How can a small protein hold on to a surface that mixes oily side chains, backbone groups able to form hydrogen bonds, and charges of both signs? That is the problem posed by this site on 3-hydroxyacyl-[acyl-carrier-protein] dehydratase FabZ from Planctomycetota bacterium. The binder is a 90-residue minibinder that faces the site mainly with its second and third helices. All structures and outcomes here are computed predictions, not laboratory measurements.

Target sequence: MNEASPEVTSGALDIQGVLNIAPHRYPFLMVDRVLERTDNKAVGIKNVTYNEPCFTGHFPERPIFPGVLMLEALAQMGGLLVLGREENMGKLALFTGADEVKWRRTVVPGDQIRIEVELLKEKRGLCVVSGTASVDGELACAATVKFMVTEERTK

Starting binder: GEAELRRLQQQFEELRAEFDQRFDALYPRLDPEDQKVLLKFQHLWNEQVDAFQEEMAKEEPDLQNLRLMIEDMRSFLNFFISRAQQELNR

Backbone model:
């Protein structure tokens, strides 16, 4: 349990801290670590290895991390920002849409994705974040991502 | 220019048809918990579909963005096929 630990400083979360807040699990958890969080911004990482579940199927000669999973990563980072608040513990953040999506390069095994989000709007559970995913300082994905904070998923 | 846009549109339609065919064939055969996994795949797929359609509808579509979208959709489709087959065999 990471919420009471003195190890959680400056909003940082190791994987256990992420698992304590985010309901997502294998194969859809797209955040390995949160490096920092403020009230309206979060920065974290996802390491892409050859052993990712998205590479277990047939794929082309060059393994490419699906770009939509970068969008999911933006949504999950936004969710960690909002779900980390005391009033939202135990709730879910469900990715509901993305606008102005841009992909600028592929992501492949060996890359570490840096995920940065900023909360733009929060109303009746609907949250809108601006987000980027980058590798070695080079933009891979940018989008405005929407998600809904809701109670526990049913059944 | 226009020839490439037509090629990309055709690839998009082929990928959509394959995803839809495979989803429709598998979904009703799964128990509710496994259905939730497939619904997550469908949701993410639909975001890719929406993003491609939004870009294609622009007056001057970004060909680099569209090419990456097709690669993304193909990679994600392969992921879906592999993972969905695992759920059926579980």
């Amino acid at each position: 349990m990471n919420e009471a630990s003195p190890e959680v400083t400056s909003g940082a979360l190791d994987i256990q801290g992420v698992l304590n807040i985010a309901p997502h699990r294998y194969p859809f958890l797209m955040v390995d670590r949160v490096l920092e969080r403020t009230d309206n911004k979060a920065v974290g990482i996802k390491n892409v290895t050859y052993n990712e579940p998205c590479f277990t199927g047939h794929f082309p000669e060059r393994p490419i991390f699906p770009g939509v999973l970068m969008l999911e990563a933006l949504a999950q980072m936004g969710g960690l920002l909002v779900l980390g608040r005391e009033e939202n513990m135990g709730k879910l953040a469900l990715f509901t849409g993305a606008d102005e999506v841009k992909w600028r390069r592929t992501v492949v095994p060996g890359d570490q994705i840096r995920i940065e989000v900023e909360l733009l709007k929060e109303k009746r559970g609907l949250c809108v974040v601006s987000g980027t995913a980058s590798v070695d300082g080079e933009l891979a994905c940018a989008a405005t991502v929407k998600f809904m904070v809701t109670e526990e998923r049913t059944k | 220019g226009e020839a490439e846009l037509r090629r990309l549109q055709q690839q998009f339609e082929e990928l959509r048809a394959e995803f839809d065919q495979r989803f429709d064939a598998l979904y009703p055969r799964l128990d509710p918990e496994d259905q939730k996994v497939l619904l997550k795949f469908q949701h993410l797929w639909n975001e890719q579909v929406d993003a491609f359609q939004e870009e294609m509808a622009k007056e001057e579509p970004d060909l680099q963005n569209l090419r990456l979208m097709i690669e993304d959709m193909r990679s994600f489709l392969n992921f879906f096929i592999s993972r969905a087959q695992q759920e059926l065999n579980r």

Each trial makes one mutation in the parent sequence, meaning the best binder so far. Mutated residues always belong to the binder.

## Trial 1: position 75

Q: Is there any binding benefit from alanine in place of Ser75?

A: Yes, a predicted benefit. On helix 3, serine hydrogen-bonds to the target's Ile64 backbone and rests against Pro66, whereas alanine nestles against both residues. A small nonpolar group seems to suit this patch, even though binder His43 loses contact with target Thr96 and binder Glu47 loses its hydrogen bond to the target's Ala98 backbone. Ala75 joins the parent sequence.

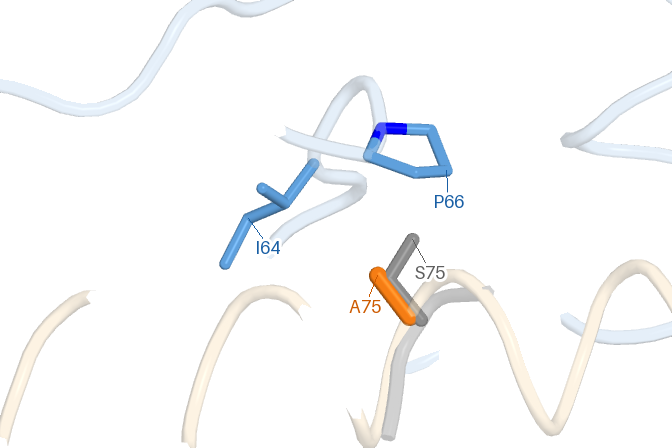
Alanine (orange) in place of Ser75 (gray), with target Ile64 and Pro66 in blue. These views use one predicted model apiece and draw its polar contacts as dashes; the text goes by what most predictions agree on, which may be fewer bonds.

## Trial 2: position 64

Q: Is phenylalanine in place of Gln64 expected to increase affinity?

A: No, a large decrease is expected. Gln64, on helix 3, makes no lasting contact with the target, yet the variant cannot be placed reliably on the site. The contacts do not explain this result.

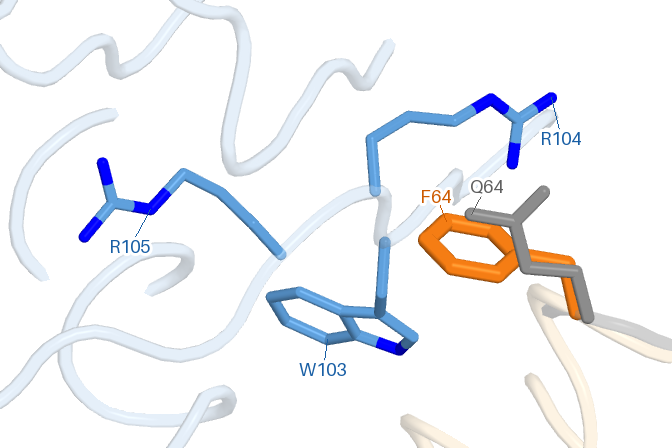
Phenylalanine in place of Gln64, overlaid on the parent's pose, with target Trp103, Arg104 and Arg105.

## Trial 3: position 72

Q: Would arginine in place of Asp72 tighten or loosen the grip?

A: Loosen it greatly, the prediction says. Asp72 on helix 3 lies against target Gly67, and with arginine no dependable binding arrangement emerges. A long, positive side chain may not fit so near the target's backbone.

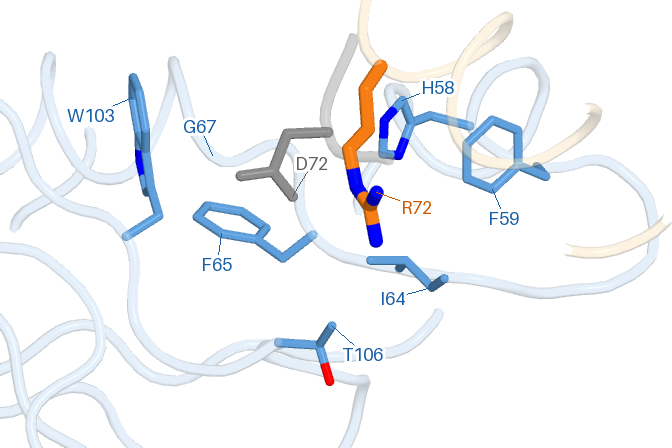
Arginine in place of Asp72, with target residues including Ile64, Gly67 and Trp103.

## Trial 4: position 44

Q: Is binding enhanced by aspartate in place of Leu44?

A: No, predicted binding is sharply diminished. Leu44 on helix 2 sits among target Phe28, Val68 and Glu72. The variant's placement is uncertain, but aspartate would probably bury a charge against oily groups and beside another acid.

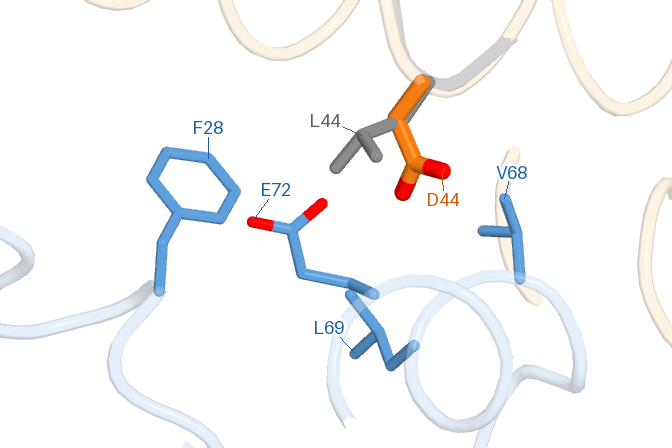
Aspartate in place of Leu44, overlaid on the parent's pose, with target Phe28, Val68, Leu69 and Glu72.

## Trial 5: position 48

Q: Does tryptophan in place of Gln48 damage the interface?

A: Yes, modelled binding suffers badly. Gln48 on helix 2 leans on target Val68, while the variant finds no convincing fit. Although valine welcomes nonpolar neighbours, the rigid indole may need more room than there is.

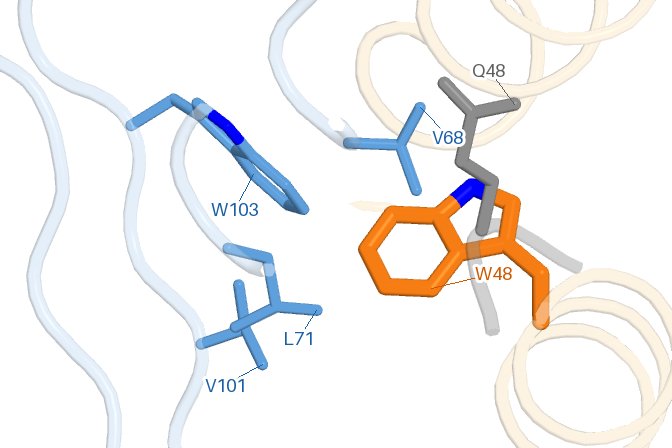
Tryptophan in place of Gln48, with target Val68, Leu71, Val101 and Trp103.

## Trial 6: position 65

Q: Does any binding benefit come from aspartate in place of Asn65?

A: None; it is a major predicted liability. Asn65 on helix 3 hydrogen-bonds to the target backbone at Val101 and Trp103 and touches Lys102. Aspartate has nearly the same shape but is charged and cannot donate a hydrogen bond, which may explain why no reliable complex results.

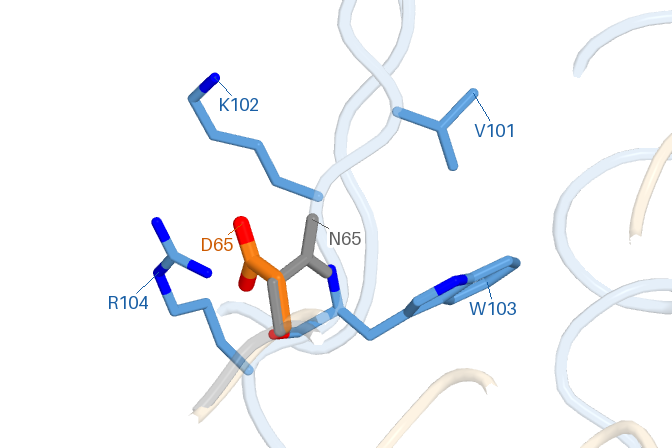
Aspartate in place of Asn65, overlaid on the parent's pose, with target Val101 through Arg104.

## Trial 7: position 78

Q: Should glutamate in place of Asn78 raise affinity?

A: No, little change is expected. Either side chain on helix 3 only grazes target His58. Binder Glu47 regains its hydrogen bond to the target's Ala98 backbone without evident benefit, and the parent sequence keeps Asn78.

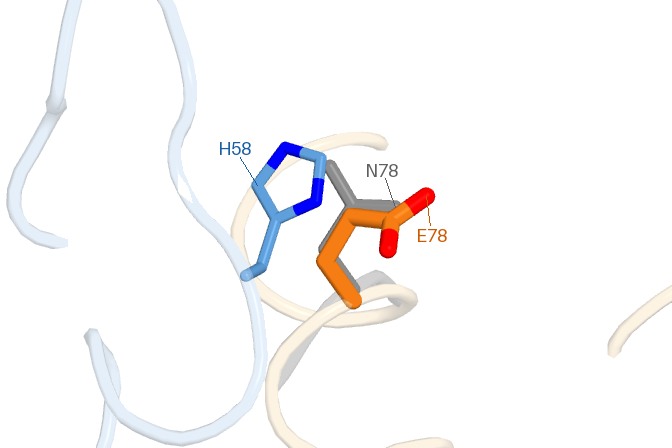
Glutamate in place of Asn78, with target His58.

## Trial 8: position 44

Q: Would phenylalanine in place of Leu44 strengthen or weaken the hold on the target?

A: Weaken it severely, by prediction. Leucine fits against target Phe28, Val68 and Glu72, but the aromatic variant has no trustworthy bound structure. Taken with the aspartate result, this suggests that shape matters here as well as oiliness.

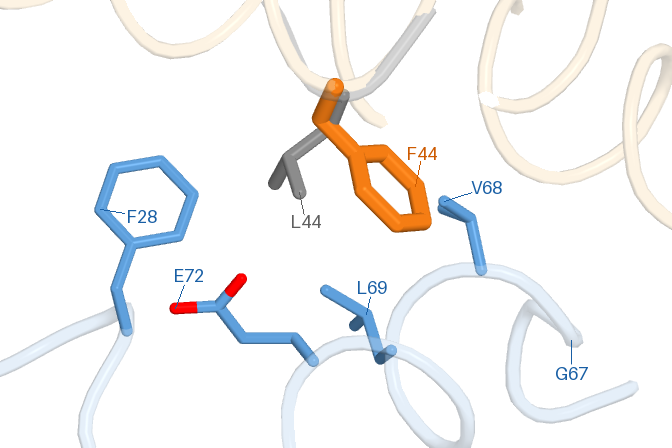
Phenylalanine in place of Leu44, overlaid on the parent's pose, with target residues including Phe28, Val68 and Glu72.

## Trial 9: position 55

Q: Does valine in place of Glu55 enhance binding?

A: No, computed binding is greatly diminished. Glu55 on helix 2 has no consistent target partner, so contacts cannot explain why the variant's docking becomes uncertain. Valine's poor helix-forming tendency is one possible cause.

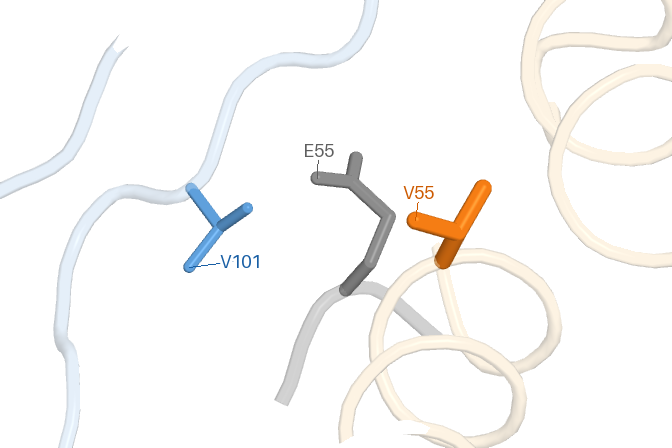
Valine in place of Glu55, with target Val101.

## Trial 10: position 54

Q: Is the interface harmed by valine in place of Glu54?

A: Yes, binding is predicted to suffer. Glu54 on helix 2 lies near the similarly charged target Asp99, while valine makes no steady contact. The close approach of binder Lys58 to target Lys102 also disappears. Relieving repulsion ought to help, so these contacts leave the loss unexplained.

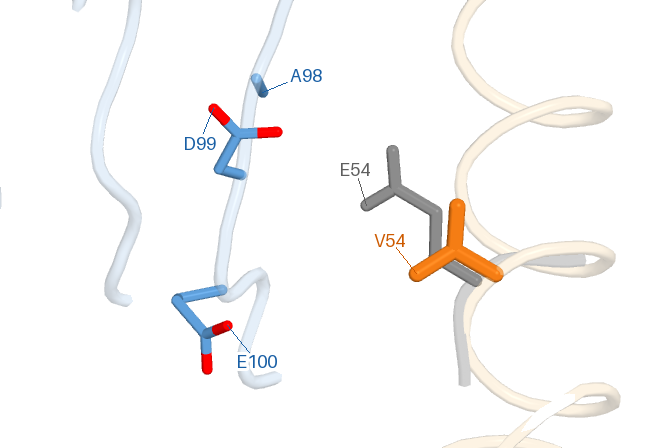
Valine in place of Glu54, with target Ala98, Asp99 and Glu100.

## Trial 11: position 40

Q: Does binding gain anything from isoleucine in place of Lys40?

A: Nothing; it is a serious liability in the model. Lys40 on helix 2 lies along target Phe28 and forms a salt bridge with target Glu72. Isoleucine offers hydrocarbon but no charge, a plausible reason that the variant lacks a well-defined position on the target.

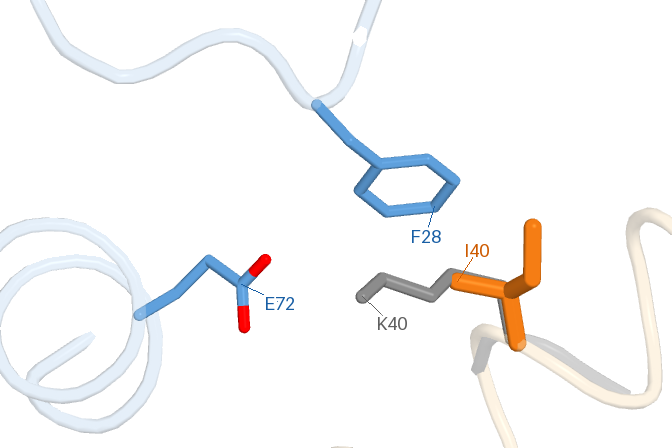
Isoleucine in place of Lys40, overlaid on the parent's pose, with target Phe28 and Glu72.

## Trial 12: position 65

Q: Is threonine in place of Asn65 expected to increase affinity?

A: No, a steep decrease is expected, and the bound arrangement becomes doubtful. Threonine can form hydrogen bonds, but it is probably too short to bridge the target backbone at Val101 and Trp103. Both replacements tried here point to a need for asparagine's amide.

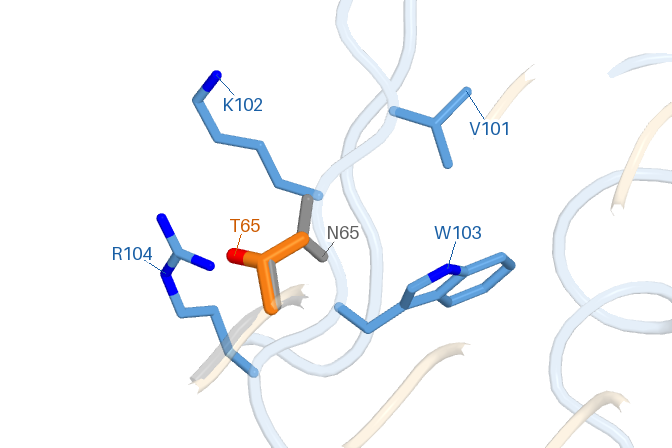
Threonine in place of Asn65, overlaid on the parent's pose, with target Val101 through Arg104.

## Trial 13: position 75

Q: Would isoleucine in place of Ala75 tighten or loosen the grip?

A: Loosen it, according to the prediction. Isoleucine keeps alanine's contacts with target Ile64 and Pro66 and reaches Phe59 too, but binder Phe76 comes away from Pro66. The like-charge pairing of binder Lys58 with target Lys102 also goes. The extra bulk may prop helix 3 off the surface.

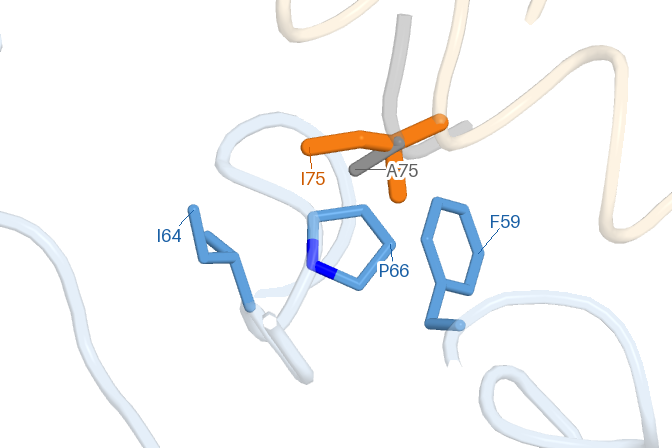
Isoleucine in place of Ala75, with target Phe59, Ile64 and Pro66.

## Trial 14: position 68

Q: Is binding improved by arginine in place of Leu68?

A: No, it is predicted to fall drastically. Leu68 on helix 3 presses against target Trp103 and Arg104, and the variant yields no credible complex. Arginine probably spoils that nonpolar fit while bringing positive charges together.

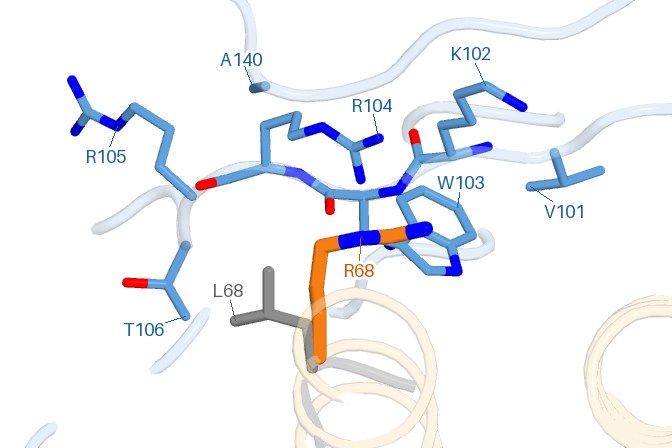
Arginine in place of Leu68, overlaid on the parent's pose, with target residues including Trp103, Arg104 and Arg105.

## Trial 15: position 64

Q: Does serine in place of Gln64 damage the interface?

A: Yes, predicted binding suffers heavily, and the variant cannot be positioned with confidence. A small polar residue thus fares poorly here, as a large aromatic does. With no persistent target contact at Gln64, the reason remains unclear.

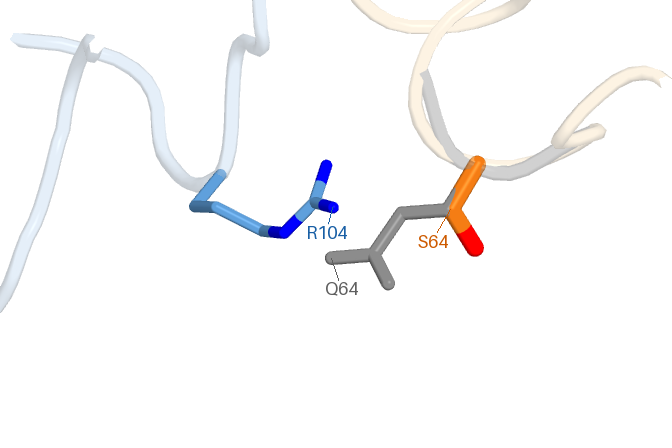
Serine in place of Gln64, overlaid on the parent's pose, with target Arg104.

## Trial 16: position 78

Q: Is there any binding benefit from serine in place of Asn78?

A: Neither benefit nor harm is predicted. Serine hydrogen-bonds to target His58, which asparagine merely brushes. The new bond may only repay the cost of displacing water. The parent sequence stays as it is.

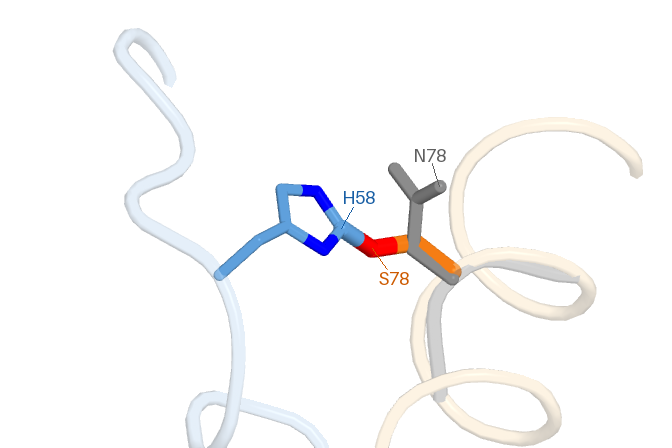
Serine in place of Asn78, with target His58.

## Trial 17: position 83

Q: Is tryptophan in place of Arg83 expected to increase affinity?

A: Yes, an increase is expected. Arg83 on helix 3 hardly reaches target Tyr26 and Pro27, whereas tryptophan settles against both. Its broad face probably suits these loop residues' rings. Binder Val37 also gains contact with target Phe28. Trp83 enters the parent sequence.

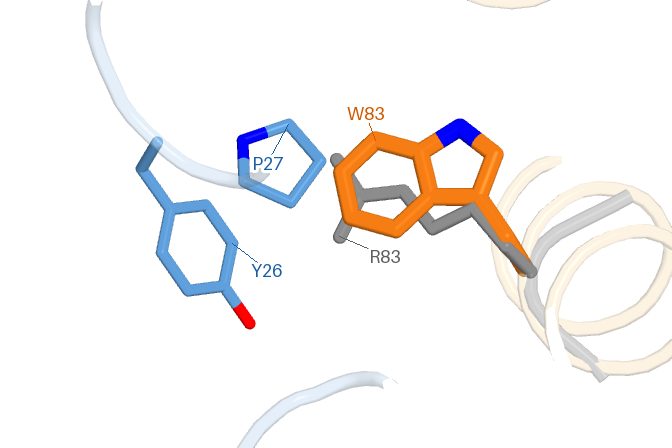
Tryptophan in place of Arg83, with target Tyr26 and Pro27.

## Trial 18: position 47

Q: Would isoleucine in place of Glu47 tighten or loosen the grip?

A: Tighten it, the prediction says. Both side chains reach from helix 2 to Phe95 on a target strand, but isoleucine may cover that ring without the cost of taking a charge out of water. The mutation is kept, although binder Ser82 loses its hydrogen bond to target Thr56.

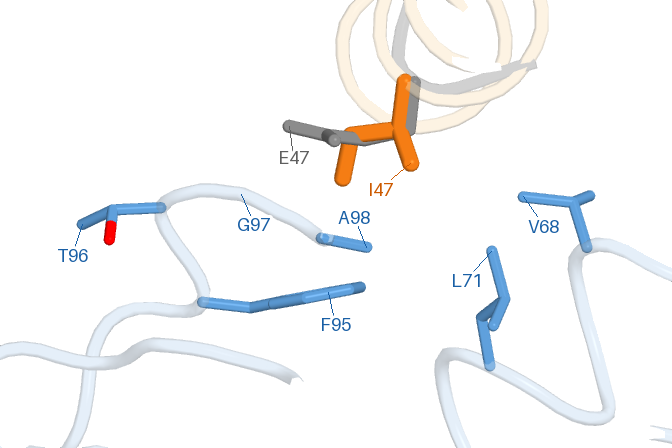
Isoleucine in place of Glu47, with target Val68, Leu71 and Phe95 through Ala98.

## What this target wants

The best design overall carries Ile47, Ala75 and Trp83. It ranks far above the start, and its interface is predicted with confidence.

Final binder: GEAELRRLQQQFEELRAEFDQRFDALYPRLDPEDQKVLLKFQHLWNIQVDAFQEEMAKEEPDLQNLRLMIEDMRAFLNFFISWAQQELNR

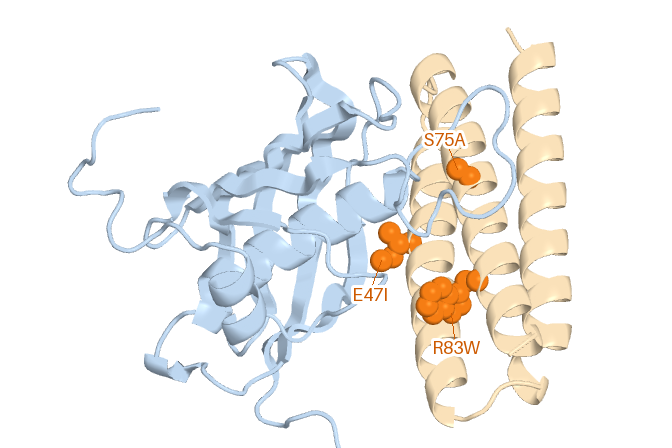
The whole final complex, with the target pale blue, the binder pale orange and side chains that differ from the start as orange spheres.

The predictions favor a closely fitted nonpolar face. On binder helix 2, that means leucine at 44 against target Phe28 and Val68, and isoleucine at 47 against Phe95. On helix 3, it means leucine at 68 against target Trp103, a small alanine at 75 beside Ile64 and Pro66, and a broad aromatic at 83 on Tyr26 and Pro27. Binder Phe41, Met69, Phe76 and Phe79 extend this face, though no trial tests them.

Among the binder's polar residues, the predictions favor Lys40 for its salt bridge to target Glu72, the Asn65 amide for the target backbone, and Gln48 and Asp72 over the bulkier alternatives tried. Position 78 tolerates glutamate or serine. The results argue against charge at 44 or 68, extra bulk at 44 or 75, and assuming that Glu54, Glu55 or Gln64 is free to change because its contacts look unhelpful or absent.